Side-chain swaps in a nanobody directed at an HTH deoR-type protein

The target was an HTH deoR-type domain-containing protein from Pseudomonadota. Its site combined helical surfaces with an exposed strand and adjoining loops.

Target sequence: MSKRTLTITLQPDWKAALRQAGRRASARSYQGEVLNFESPGVFFGRMTERRWALVRSLQGQGEISLRELARRVERDVKRVHEDVQELLELGLVERGEGGGVVCPFATVHIDMELRAAA

Starting nanobody (VHH): QVQLVESGGGSVQAGGSLRLSCAASGVTFNIIAMGWFRQAPGKQREFVAAIDWNDGSKYYADSVKGRFTITRDNAKNTMYLQMDSLKPEDTAVYYCNALQRIVKGVTAIYWGQGTQVTVSS

Co-folded model of the target and the binder:
Amino acid sequence: MSKRTLTITLQPDWKAALRQAGRRASARSYQGEVLNFESPGVFFGRMTERRWALVRSLQGQGEISLRELARRVERDVKRVHEDVQELLELGLVERGEGGGVVCPFATVHIDMELRAAA
Amino acid sequence: QVQLVESGGGSVQAGGSLRLSCAASGVTFNIIAMGWFRQAPGKQREFVAAIDWNDGSKYYADSVKGRFTITRDNAKNTMYLQMDSLKPEDTAVYYCNALQRIVKGVTAIYWGQGTQVTVSS
């Protein structure tokens, strides 16, 4: 399987996000996937500790059923289902052909700075 | 996901013109901006032009102002770059990109494969 990388960035508007993506693209022959969050509140509100644990459990494991994923992380299936739906919407995980879930990213690179206001 | 395909590249003499196209396909809802970058061998990928998909505002790098014109056709999800008065310095691979709102406050960024533009003296 080819290794895919997702880069997560934090830029407050689309011009800033575009400028950063251009700089990253020129640093390597990299046409990777970028997901930009407009604020720390949006990022941390959507990517909770429990949701990161699911992503980490799925990385490198191929397709796993929702029931098996819940067993591995020792959580209620209904709660795991809710978190997986959010991850699917964001594109951090994908549906497999067998109806389970897969994290297609070998690497999730998080590149964020919080800078003082001018 | 959005797929972007550039076309219209080629070779021209200095002073000539080319028109690039970038067509978006796949999941095309909620595109909020599209733009052009270019990269010469051994150089950083540099901004050329962009258009805000909502209000149509256009932005250009200083090096191309007055020579290049970005336009859009929202019905076709296609962006164009008219390049006039071309110079050898404009020689590069031209990449389009697009920004898509996934949900409020979250945007995905996509790149095309690039199209070569060569301007001979």
């Amino acid at each position: 399987m080819s290794k895919r990388t997702l880069t997560i960035t934090l830029q407050p508007d689309w011009k800033a996000a575009l400028r950063q993506a251009g700089r990253r693209a020129s640093a390597r022959s990299y046409q990777g996937e970028v997901l930009n969050f407009e604020s720390p509140g949006v990022f941390f509100g959507r990517m909770t500790e429990r949701r990161w644990a699911l992503v980490r459990s799925l990385q490198g494991q191929g397709e796993i059923s929702l029931r098996e994923l819940a067993r591995r992380v020792e959580r209620d299936v209904k709660r795991v289902h809710e978190d997986v739906q959010e991850l699917l919407e964001l594109g951090l995980v994908e549906r497999g052909e067998g109806g389970g879930v897969v994290c297609p990213f070998a690497t999730v690179h998080i590149d964020m700075e919080l800078r003082a206001a001018a | 996901q959005v797929q972007l395909v550039e076309s219209g590249g080629g070779s021209v003499q200095a002073g000539g013109s080319l028109r690039l196209s970038c067509a978006a396909s796949g999941v095309t809802f909620n595109i909020i901006a599209m733009g052009w970058f270019r990269q010469a061998p051994g150089k950083q990928r540099e901004f050329v032009a962009a258009i805000d998909w909502n209000d149509g505002s256009k932005y250009y790098a200083d090096s191309v102002k007055g020579r290049f014109t970005i336009t859009r056709d929202n019905a076709k999800n296609t962006m164009y770059l008219q390049m006039d008065s071309l110079k050898p310095e404009d020689t590069a691979v031209y990449y389009c990109n697009a920004l898509q709102r996934i949900v409020k406050g979250v945007t995905a960024i996509y790149w095309g494969q690039g199209t070569q533009v060569t301007v001979s003296s």

No experiment entered this work: all structures and effects on binding were computational predictions. Numbering is sequential along each chain, with no antibody scheme applied.

Initially, the binder's CDR3 ran alongside target V34–E38, while CDR1, CDR2 and the framework met target W14–S26. Each round altered the best binder so far, called the template, and was judged against it.

Round 1. V106D replaced a CDR3 valine nestled against target L35, F37 and L90. The variant showed a large loss in predicted affinity. No reliable binding pose emerged, probably because this hydrophobic patch could not accommodate a buried carboxylate.

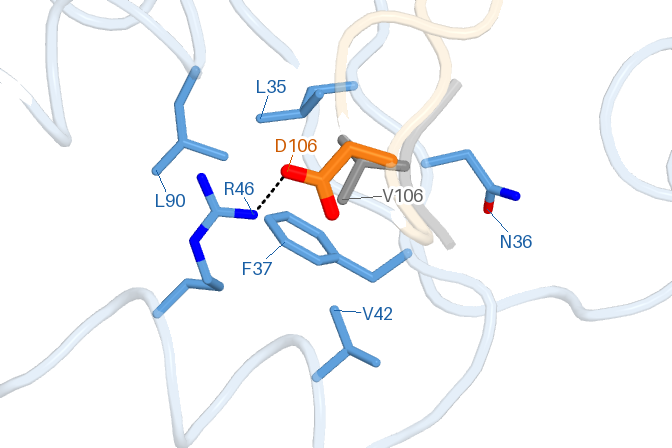
V106D, with the old side chain in gray, the new one in orange, and target L35, N36, F37, V42, R46 and L90 in blue. Dashes in these pictures mark polar contacts in a single prediction; the text goes by what most predictions agree on, which may be fewer bonds.

Round 2. I32L altered a CDR1 residue that grazed target W14. With this swap in place, the binder was predicted to bind worse. Leucine touched W14 just as lightly, so the contacts left the loss unexplained.

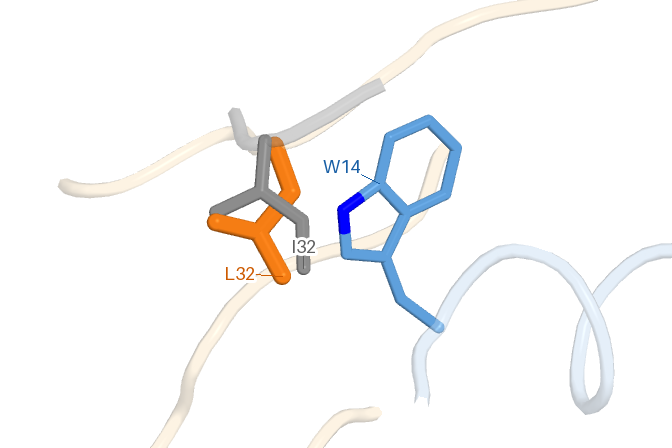
I32L beside target W14.

Round 3. A108M lengthened a CDR3 side chain that scarcely reached target V34 and L35. The swap boosted predicted binding and was carried forward. Methionine lay against target L6, E33 and L35, apparently filling space that alanine had left empty. Among other shifts, binder I102 gained contact with target L90 and binder Y110 with target E33, while binder D52 and Y59 lost target W14.

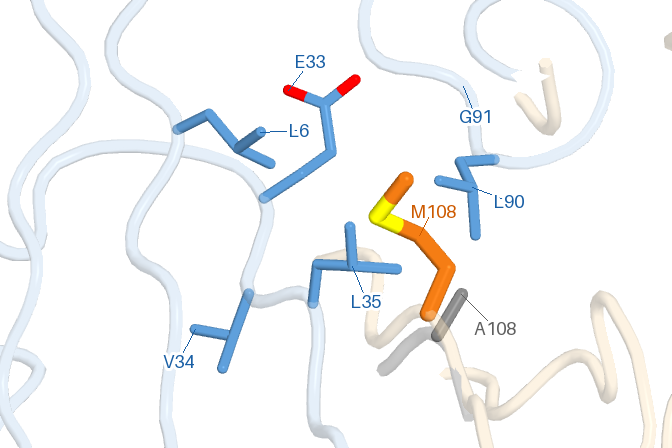
A108M among target L6, E33, V34, L35, L90 and G91.

Round 4. V103T added a hydroxyl where CDR3 rested on target R46 and E89. Computed binding was about level with the template, which was retained. Threonine only brushed both residues, suggesting that close packing here mattered little.

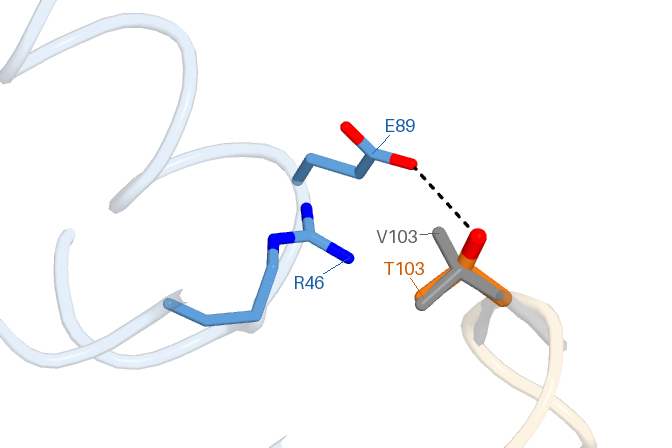
V103T near target R46 and E89.

Round 5. V103T+T107S combined the same swap, beside target R46 and E89, with one at a CDR3 threonine whose backbone bonded to target N36. The predicted effect on binding was essentially null, and the pair was set aside. Binder T103 now hydrogen-bonded to target E89, perhaps merely replacing bonds to water. Binder S107 preserved the backbone bond.

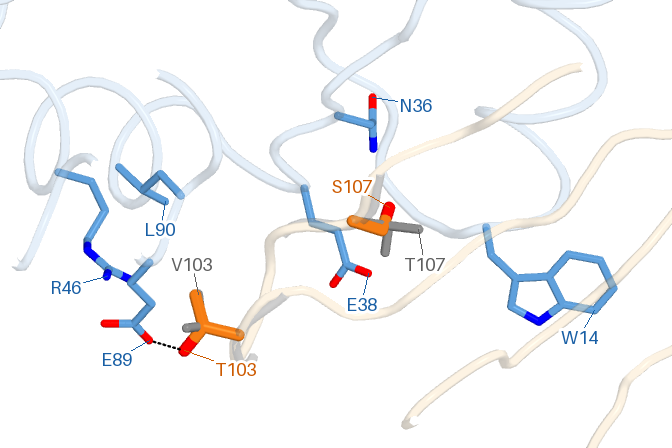
V103T+T107S with target W14, N36, E38, R46, E89 and L90.

Round 6. L99I+T107S changed a CDR3 leucine lying on target W14 and L18, along with the threonine paired with target N36. This variant gained predicted affinity and became the template. Both new residues kept their predecessors' partners. Isoleucine's branching may have suited the helix surface better, although this round alone could not separate the two swaps.

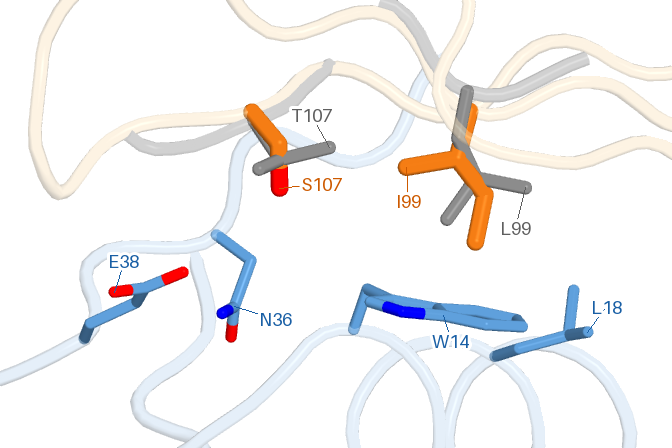
L99I+T107S with target W14, L18, N36 and E38.

Round 7. S107L enlarged the serine whose backbone paired with target N36. With leucine in place, the binder was expected to bind about the same, and serine stayed. The backbone bond persisted, and added contact with target W14 brought no evident benefit.

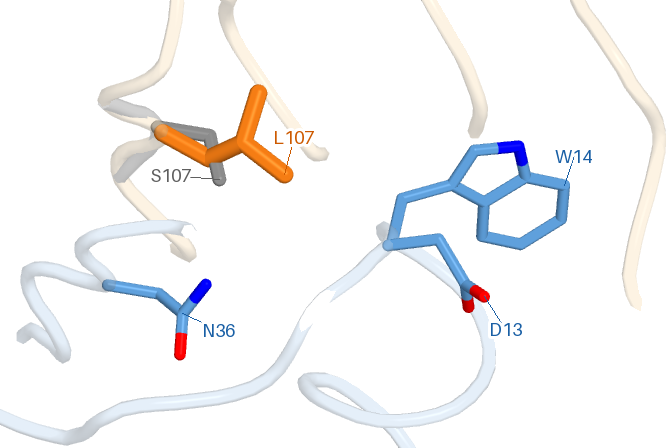
S107L near target D13, W14 and N36.

Round 8. Y59N+K104D replaced a CDR2 tyrosine that touched and hydrogen-bonded to target K15, and a CDR3 lysine at the edge of target V42. The pair did not appreciably alter modelled binding and was not adopted. Binder N59 had no stable partner, and D104 remained marginal to target V42. Both positions therefore seemed peripheral.

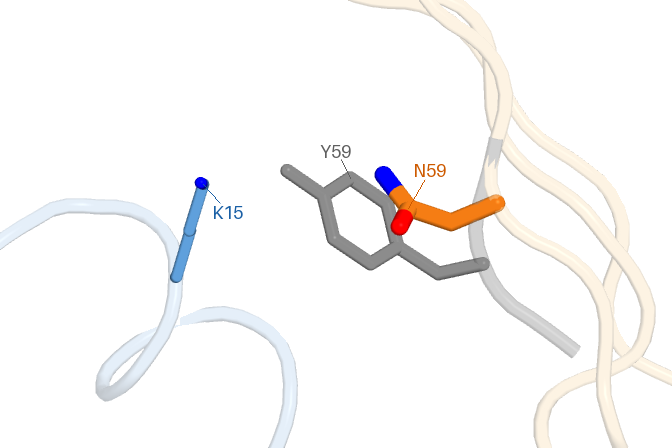
Y59N beside target K15.

Round 9. S107R introduced a long, charged side chain at the serine paired with target N36. Predicted binding regressed from the template. Yet arginine kept the backbone bond, formed a salt bridge with target E38, touched target W14, and hydrogen-bonded to target N36 and the backbone of Q11 and P12. These contacts did not explain the loss; desolvating and immobilizing arginine may have cost more than they returned.

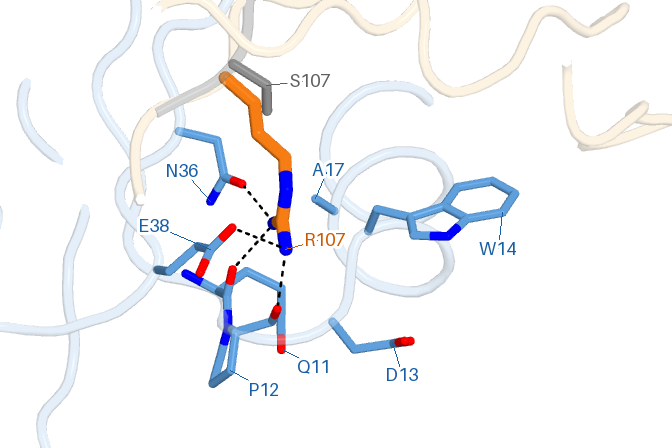
S107R among target Q11, P12, W14, N36 and E38.

Round 10. I99S+I109D replaced two CDR3 isoleucines, the first against target W14 and L18, the second against target A17, A21 and V34. The computed effect on binding was strongly unfavorable. Binder S99 made no lasting contact, and D109 kept only the backbone bond to target V34. Lost hydrophobic packing and a charge facing nonpolar residues were plausible causes, but neither swap was tried alone.

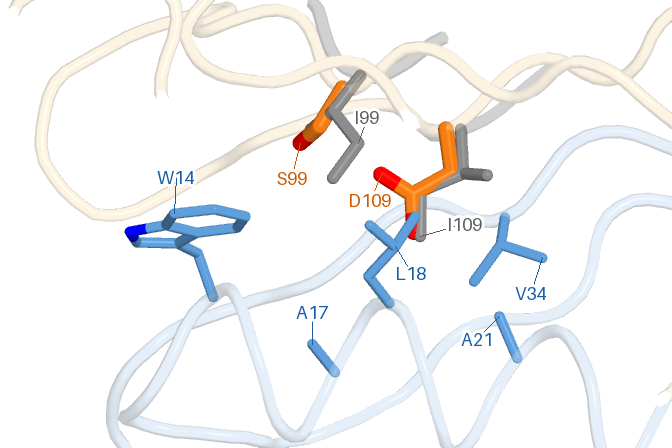
I99S+I109D with target W14, A17, L18, A21 and V34.

Round 11. I99A shortened the isoleucine on target W14 and L18. The variant showed little change in predicted affinity, and isoleucine was retained. Alanine hardly reached either residue. However, binder F37 and F47 met target R19 and binder A50 met target W14, possibly compensating.

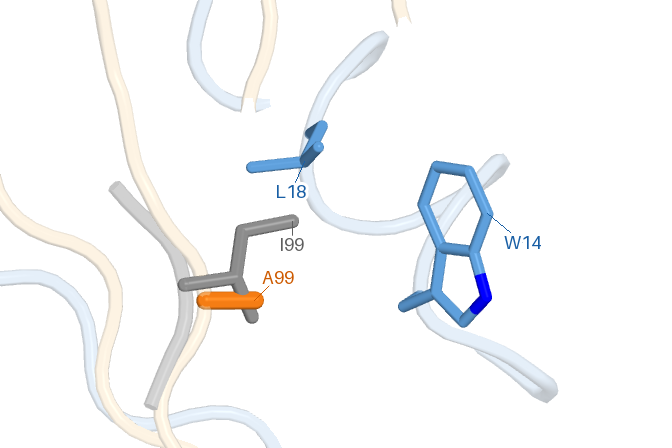
I99A facing target W14 and L18.

Round 12. Y110L replaced a CDR3 tyrosine resting on target E33. With this swap, the binder was predicted to bind worse. Leucine still touched E33, so the contacts offered no clear cause. The flat ring may have fitted better or supported the loop.

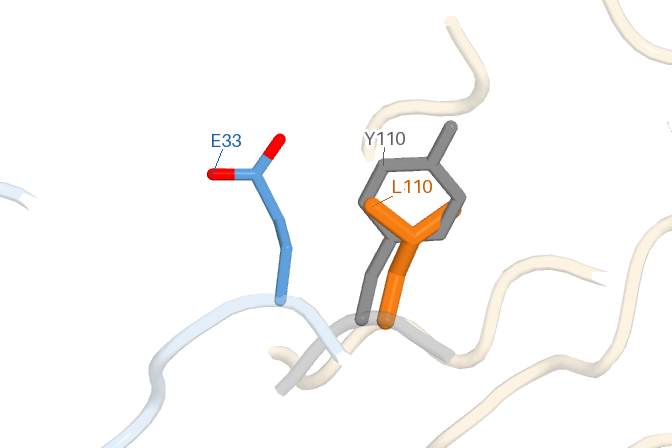
Y110L beside target E33.

Round 13. I99L restored the original residue where isoleucine met target W14 and L18. In this binder, the reversal reduced predicted binding, although leucine touched the same partners. Because binder S107 remained, this pointed to L99I as the useful swap in round 6. Since alanine was tolerated, an awkward fit of leucine seemed likelier than a need for bulk.

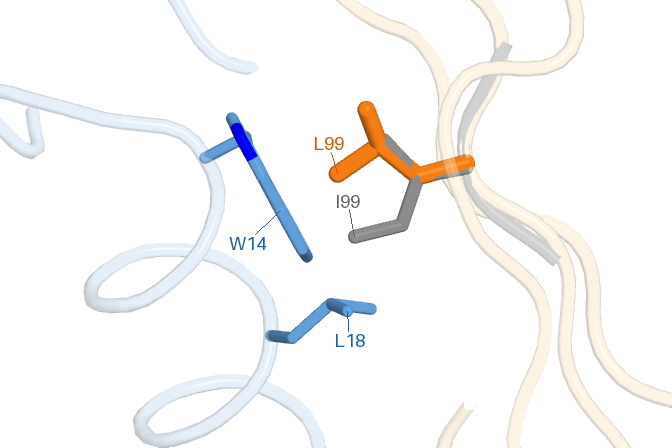
I99L facing target W14 and L18.

Round 14. I109P replaced an isoleucine that contacted target A17, A21 and V34 and shared a backbone hydrogen bond with V34. Modelled binding fell below the template's. Proline still touched target A21 and V34, but the bond vanished, as did contacts made by binder I99, I102 and M108. Lacking an amide hydrogen, proline probably disrupted the strand pairing.

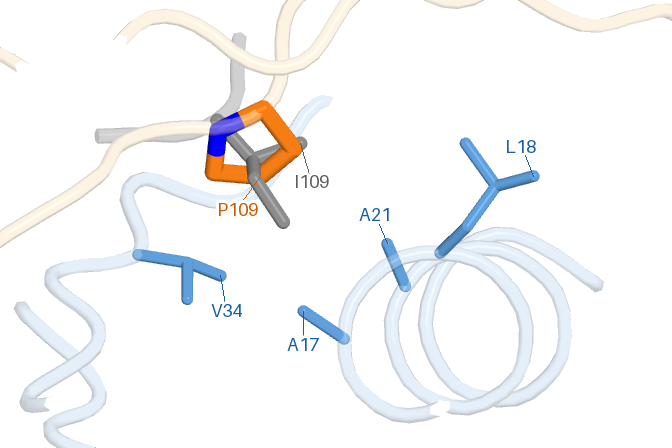
I109P among target A17, L18, A21 and V34.

Round 15. I102K changed a CDR3 isoleucine lying against target L90. The predicted effect on binding was favorable, and the swap entered the template. Lysine contacted both target E89 and L90, while binder M108 reached target G91. Its aliphatic stem likely preserved the packing while its charge complemented E89, although no salt bridge was seen.

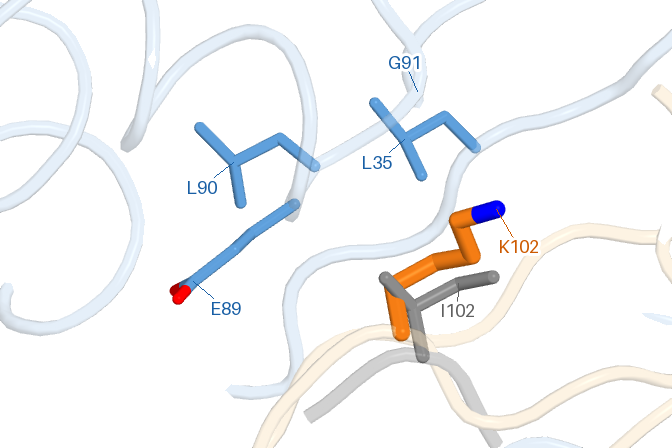
I102K with target L35, E89, L90 and G91.

Round 16. G105S+I109L altered a CDR3 glycine backbone-bonded to target E38 and the isoleucine now against target A17, L18 and V34. Predicted affinity was roughly unchanged, and the template stood. Both backbone bonds survived. Serine added packing with target E38 and V42, while leucine kept L18 and V34 but lost A17. Either both swaps were tolerated or their effects cancelled.

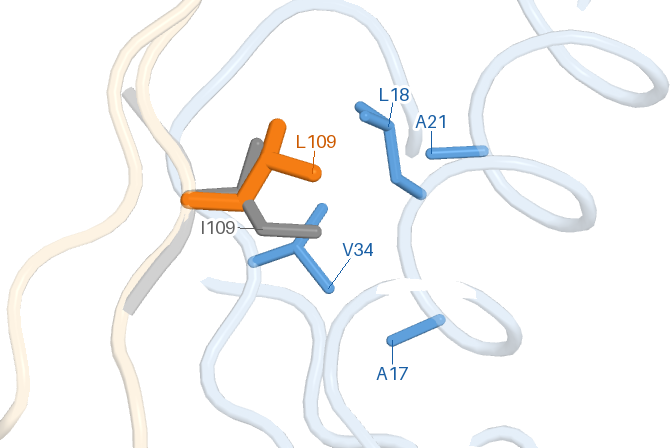
I109L among target A17, L18, A21 and V34.

Round 17. N97S shortened a CDR3 residue in glancing contact with target L18. With serine in place, the binder was expected to bind much as before, and the swap was not kept. Serine also only skimmed L18, consistent with a minor role.

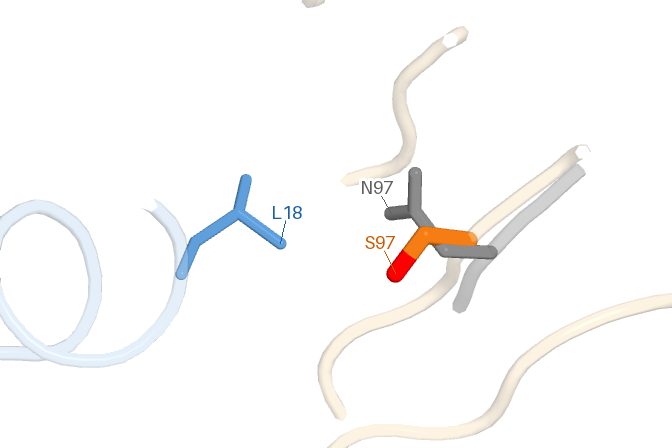
N97S near target L18.

The best design was the template from round 15, carrying L99I+I102K+T107S+A108M. Its predicted binding was far better than the starting nanobody's, and its interface was modelled with confidence.

Final sequence: QVQLVESGGGSVQAGGSLRLSCAASGVTFNIIAMGWFRQAPGKQREFVAAIDWNDGSKYYADSVKGRFTITRDNAKNTMYLQMDSLKPEDTAVYYCNAIQRKVKGVSMIYWGQGTQVTVSS

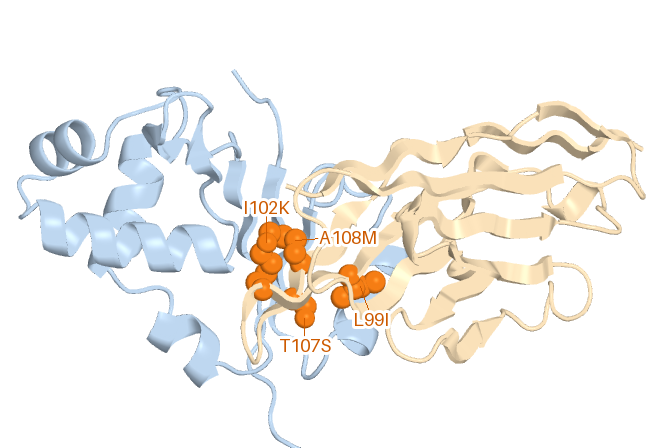
The final complex, with the target in pale blue, the binder in pale orange, and side chains that differ from the start as orange spheres.

Overall, the predictions favored a CDR3 that paired with the target strand, joining the backbones of binder 105, 107 and 109 to target E38, N36 and V34. Around this pairing they favored hydrophobic binder side chains: valine at 106 against target L35, F37 and L90; methionine at 108 reaching target L6, E33 and L35; and an aliphatic residue at 109 between target L18 and V34. Lysine was preferred at binder 102, beside target E89 and L90. Isoleucine at binder 32 and 99 and tyrosine at 110 each outperformed leucine, although 99 also accepted alanine.

The predictions disfavored aspartate at binder 106, joint polar replacement of 99 and 109, proline at 109, and arginine at 107, where serine or leucine sufficed. The swaps tried at binder 59, 97, 103 and 104 made little difference, and extra contacts alone did not ensure better predicted binding.